Q: The target is a bacterial YCII-related domain-containing protein: MRQYLISFPSEAMDITDDELPAVADAAYAWVQEAAAAGVLLFTGGIDEDVAVVTVAGDGTVTDGASFPQSQDLNGGYAVIEVETRDEAVEWARKVAVACRCSQELRVFQDSPRVAELLPHLPR

The starting antibody Fv, with heavy (HC) and light (LC) chains each numbered sequentially, is: VH: QVQLVQSGAEVKKPGSSVKVSCKASGGSFDRVTYSWVRQAPGQGLEWMGRISVSHDYTNYAQKFQGRVTITADKSTSTAYMELSSLRSEDTAVYYCARKNPIDLPYASPRYIVVWGQGTAVTVSS VL: DIQMTQSPSSLSASVGDRVTITCRASQSVSRRLSWYQQKPGKAPKLLIYAANKLRSGVPSRFSGSGSGTDFTLTITSLQPEDFATYYCQQSFSSTYTFGQGTKVEIK

A: All structures and binding effects here are computed, and only experiments could confirm them.

Q: What does HC p.Thr33Glu + HC p.Ile102Val + LC p.Ser94Thr + LC p.Tyr96Ile do in round one?

A: Predicted binding is reduced, so the starting design stays. Originally, HC Thr33 and LC Tyr96 hydrogen-bond to target Asp49, HC Ile102 rests on target Leu20, and LC Ser94 grazes target Ala51 and Asp63. The variant cannot be placed reliably, leaving its contacts unknown. Removing hydroxyl partners and adding an acid near Asp49 may be unfavorable.

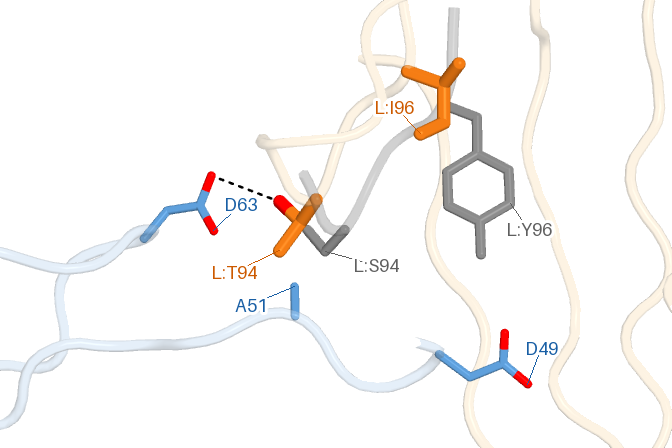
LC p.Ser94Thr + LC p.Tyr96Ile, with old side chains gray, new ones orange, and target Asp49, Ala51 and Asp63 blue. Throughout, dashed lines are the polar contacts of just the one model drawn; the text counts only contacts that most of the models share.

Q: What about HC p.Asp30Ser, in CDR-H1?

A: Predicted binding is essentially unchanged, and the replacement is not kept. Neither side chain makes lasting contact with the target.

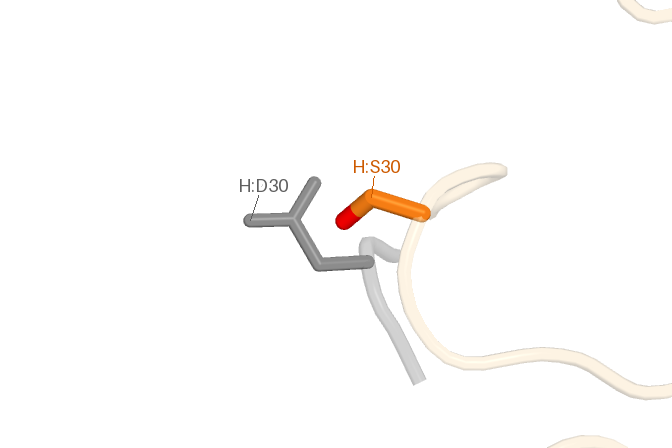
HC p.Asp30Ser, with no target residue near enough to show.

Q: How does HC p.Arg50His + LC p.Ser94Pro fare?

A: It comes out behind in the prediction and is dropped. HC Arg50, in CDR-H2, forms a salt bridge with target Asp49 and hydrogen-bonds to its backbone. The shorter histidine loses that hold, which may outweigh LC Pro94 settling against target Ala51.

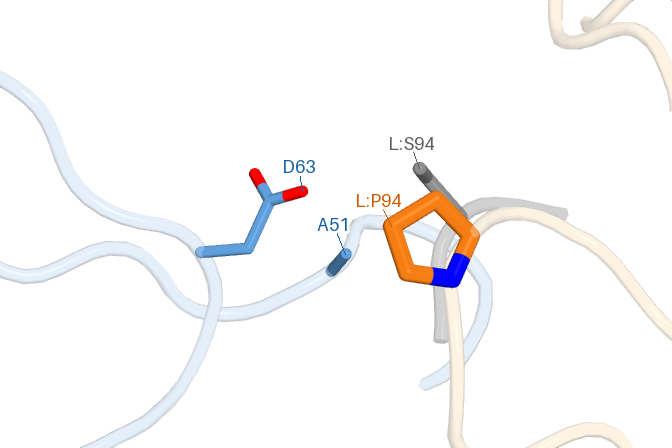
LC p.Ser94Pro beside target Ala51 and Asp63.

Q: And HC p.Arg50Thr + LC p.Arg31Asp?

A: This scores below the starting design, which remains in place. HC Thr50 also fails to engage target Asp49. In CDR-L1, an arginine lying against target Glu11 becomes an acid, bringing like charges together. Either change could be responsible.

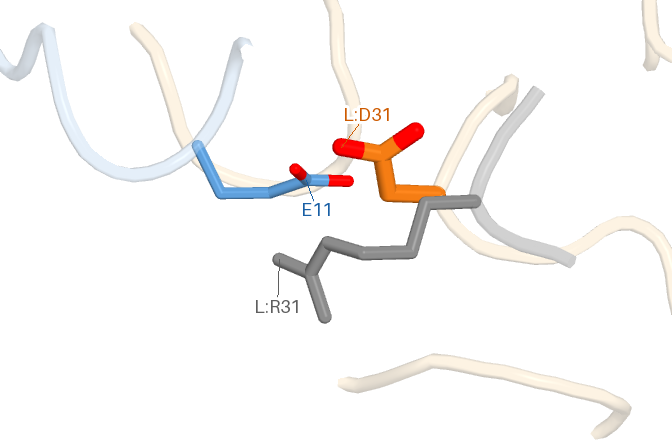
LC p.Arg31Asp beside target Glu11.

Q: What happens with HC p.Thr33Ala + HC p.Leu104Ser?

A: Predicted binding is improved, making this the best design so far. HC Ala33 touches target Asp49 without threonine's hydrogen bond. In CDR-H3, leucine's packing against target Leu20 and Ala24 gives way to serine's faint contact with Ala24 and Tyr28. Those losses do not explain a gain, but HC Pro105 acquires a backbone hydrogen bond with target Gly45, and HC Tyr57 meets target Val50. The smaller side chains may together let the loops settle differently.

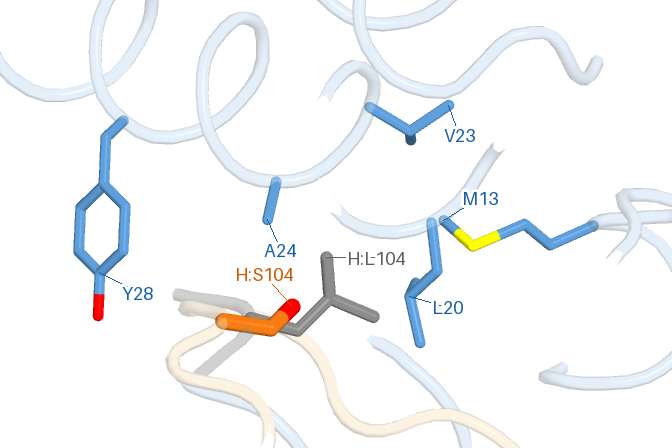
HC p.Leu104Ser near target Leu20, Ala24 and Tyr28.

Q: Building on that, what does HC p.Pro105Met + HC p.Arg110Lys give?

A: Predicted binding is reduced, and neither is kept. HC Met105 still lies against target Ala27 and Tyr28 but lacks proline's backbone bond to target Gly45. HC Lys110 contacts target Leu20, whereas arginine contacts Glu48. The missing bond is a plausible cause, though the pair cannot be separated.

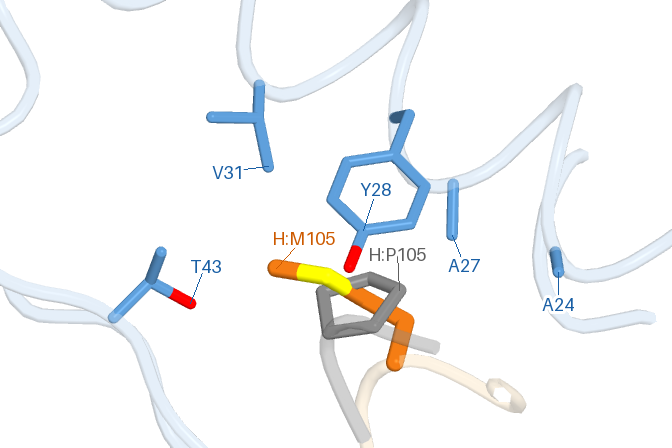
HC p.Pro105Met near target Ala27, Tyr28 and Val31.

Q: And HC p.Pro105Gly alone?

A: It scores far below the best design so far and is discarded. Glycine makes a backbone hydrogen bond to target Thr43, but gives up proline's contacts with target Ala27, Tyr28 and Gly45. HC Asp103 also lets go of Tyr28. Proline's ring probably supplies both a nonpolar surface for the target helix and stiffness for the loop, and glycine offers neither.

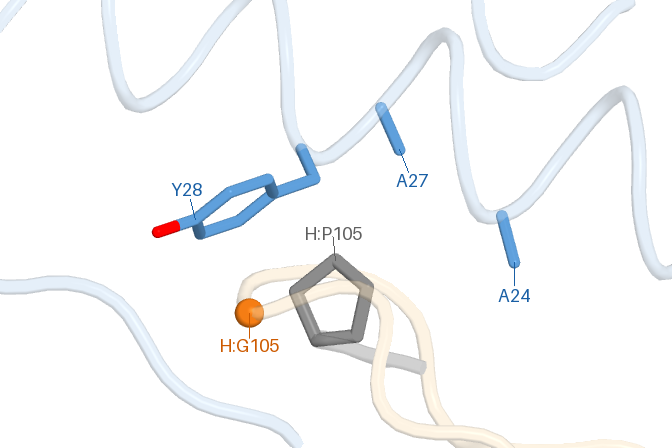
HC p.Pro105Gly beside target Ala24, Ala27 and Tyr28.

Q: How about HC p.His55Phe + HC p.Pro105Phe + HC p.Ala107Leu + HC p.Tyr111Leu?

A: The set comes out behind in the prediction and is left out. HC Phe105 extends its contact to target Val31, and HC Leu107 meets target Ser10 and Met13, where alanine has only marginal contacts. However, hydrogen bonds disappear from HC His55 to target Asp47, HC Pro105 to target Gly45, and HC Tyr111 to target Asp17. The added nonpolar contact apparently does not repay them.

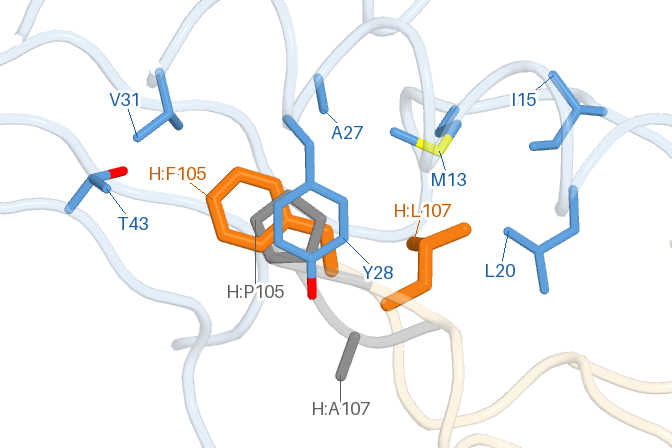
HC p.Pro105Phe + HC p.Ala107Leu near target Met13, Leu20, Tyr28 and Val31.

Q: What comes of HC p.Tyr106Asp + LC p.Phe92Ile?

A: Predicted binding is greatly reduced, so both are dropped. HC Tyr106 occupies a pocket lined by target Phe8, Ala27, Gly44, Gly76 and Cys99, hydrogen-bonding to Thr43, while LC Phe92 leans on target Gln71. The variant has no trustworthy modelled arrangement. A small, charged aspartate would likely suit this largely nonpolar pocket poorly, but the LC replacement may contribute.

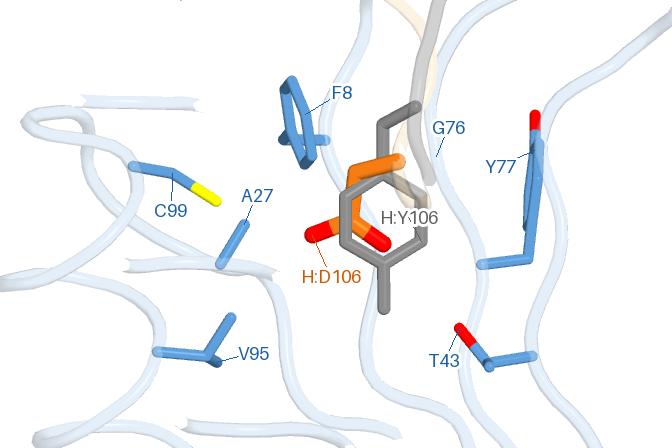
HC p.Tyr106Asp with target Phe8, Ala27, Thr43 and Cys99.

Q: What does LC p.Ser94Leu do in CDR-L3?

A: It comes out ahead in the prediction and joins the best design so far. Serine's hydrogen bond to target Asp63 is exchanged for contact along target Asp49, Val50 and Ala51. Leucine's larger nonpolar side chain seems to cover this loop better. The earlier threonine and proline come bundled with other replacements, so their own effects are unknown.

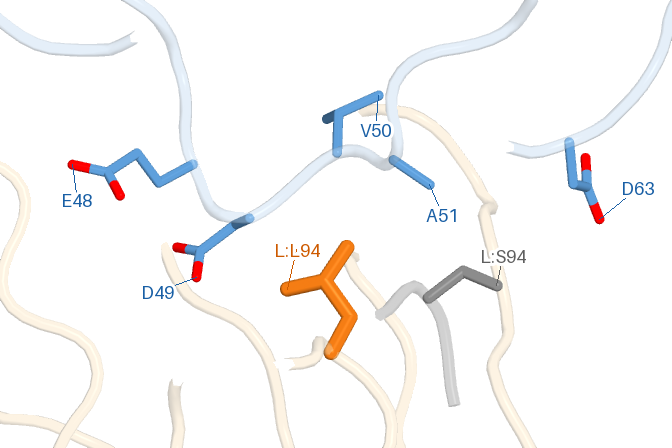
LC p.Ser94Leu beside target Asp49, Val50, Ala51 and Asp63.

Q: And the round with HC p.Arg50Tyr + LC p.Ser56Asp?

A: It scores about level and is not adopted. HC Tyr50 loses the salt bridge but, unlike histidine or threonine, still touches target Asp49 and hydrogen-bonds to its backbone. Reach may therefore matter more than charge. In CDR-L2, a serine skimming target Asp18 becomes a like-charged neighbor, so opposing effects could also be cancelling.

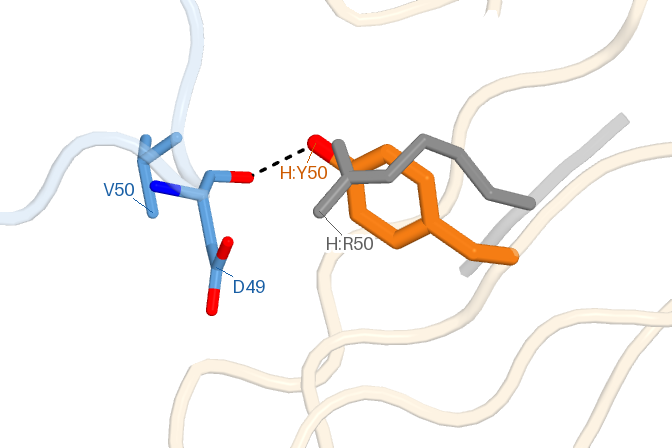
HC p.Arg50Tyr beside target Asp49 and Val50.

Q: Where does HC p.Pro105Glu + LC p.Tyr49Lys land?

A: Far behind in the prediction, so neither is retained. HC Glu105 only brushes target Gly44 and Gly45, losing proline's backbone bond and its fit against target Ala24, Ala27 and Tyr28. Framework residue LC Tyr49 hydrogen-bonds to the backbone of target Asp17, whereas lysine finds no stable partner. New salt bridges elsewhere appear insufficient to compensate.

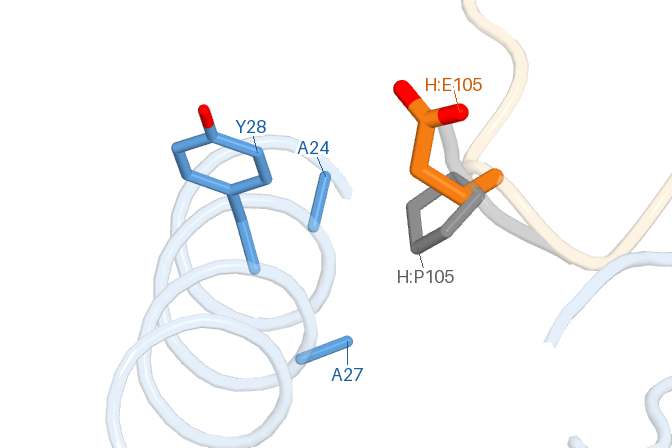
HC p.Pro105Glu near target Ala24, Ala27 and Tyr28.

Q: What about HC p.Tyr106Trp + HC p.Ala107Phe + HC p.Ser108Gly + LC p.Ser30Arg?

A: Predicted binding is improved, and all are carried forward. HC Trp106 keeps tyrosine's pocket contacts and hydrogen bond while also reaching target Trp30, Val31 and Val95. HC Phe107 adds target Met13, Val23 and Ala24 to alanine's contact with Leu20. HC Gly108 gives up only a glancing touch on target Glu48. LC Arg30 trades serine's hydrogen bond to target Glu11 for a salt bridge with target Asp72. Fuller nonpolar packing and charge pairing plausibly help, but no single replacement can take the credit.

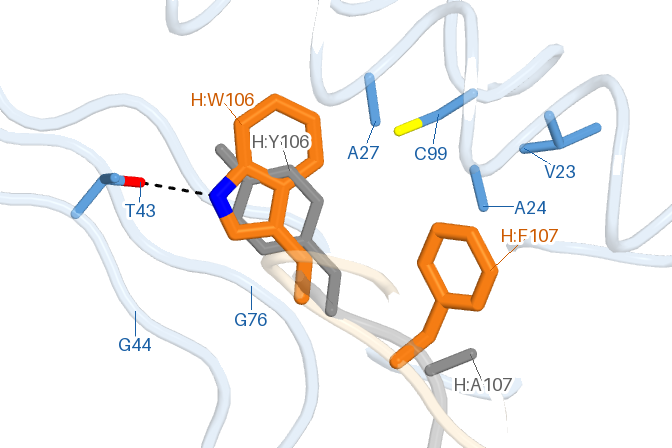
HC p.Tyr106Trp + HC p.Ala107Phe among target Val23, Ala24, Ala27, Thr43 and Cys99.

Q: How does HC p.Arg110Lys + LC p.Arg32Trp compare?

A: Predicted binding is about unchanged, so the best design so far stands. LC Trp32 lies against target Ser10 and Glu11, giving up arginine's salt bridges to target Glu11 and Glu48. HC Lys110 pairs with Glu48, where HC Arg110 is by now unengaged, perhaps offsetting the loss.

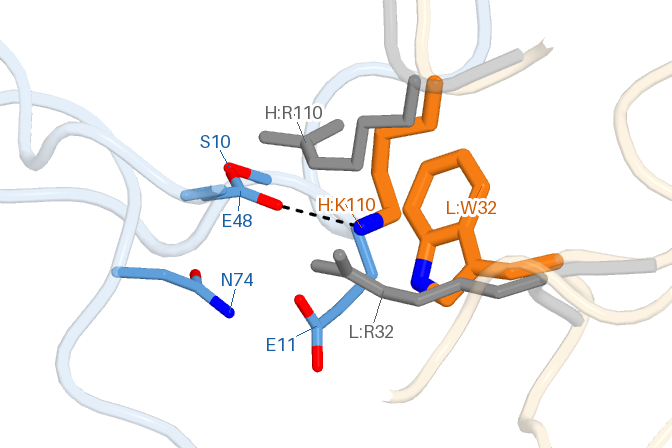
HC p.Arg110Lys + LC p.Arg32Trp near target Ser10, Glu11, Glu48 and Asn74.

Q: Which design is best overall?

A: The one carrying HC p.Thr33Ala + HC p.Leu104Ser + HC p.Tyr106Trp + HC p.Ala107Phe + HC p.Ser108Gly + LC p.Ser30Arg + LC p.Ser94Leu. It scores far above the start, with a confidently predicted interface.

Its sequence is: VH: QVQLVQSGAEVKKPGSSVKVSCKASGGSFDRVAYSWVRQAPGQGLEWMGRISVSHDYTNYAQKFQGRVTITADKSTSTAYMELSSLRSEDTAVYYCARKNPIDSPWFGPRYIVVWGQGTAVTVSS VL: DIQMTQSPSSLSASVGDRVTITCRASQSVRRRLSWYQQKPGKAPKLLIYAANKLRSGVPSRFSGSGSGTDFTLTITSLQPEDFATYYCQQSFSLTYTFGQGTKVEIK

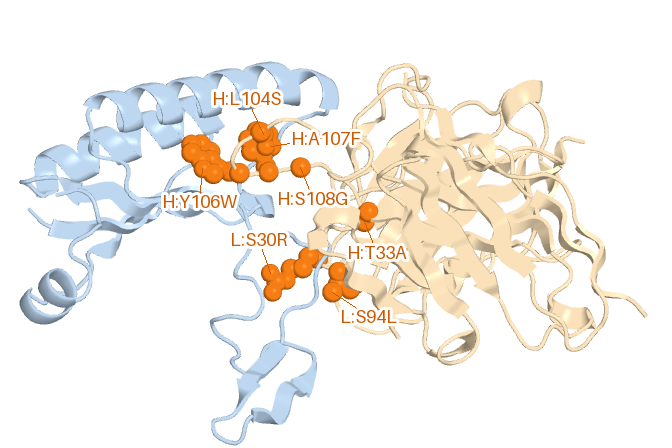
The whole final complex, with the target pale blue, the binder pale orange, and side chains that differ from the start as orange spheres.

Q: What does this target want from a binder?

A: The predictions favor a nonpolar CDR-H3 core. Proline at HC 105 fits the helix around target Ala27 and Tyr28 while bonding to the Gly45 backbone. Large aromatics at HC 106 and 107, favored as part of a set, fill the pocket and cover the neighboring helix surface. Small residues are accommodated at HC 33, 104 and 108.

Around that core, the target is acidic. The favored design pairs HC Lys99 with target Asp49, LC Arg30 with target Asp72, LC Arg32 with target Glu11 and Glu48, and LC Lys53 with target Asp14. Along the target's Asp49 loop, the predictions prefer leucine at LC 94 and a long hydrogen-bond donor, arginine or tyrosine, at HC 50.

They argue most directly against glycine at HC 105, and every design replacing that proline falls behind. With less certainty, since the replacements come in groups, they disfavor an acid in the pocket or at HC 33 or LC 31, shorter residues at HC 50, and nonpolar replacements that remove the hydrogen bonds of HC His55 and HC Tyr111.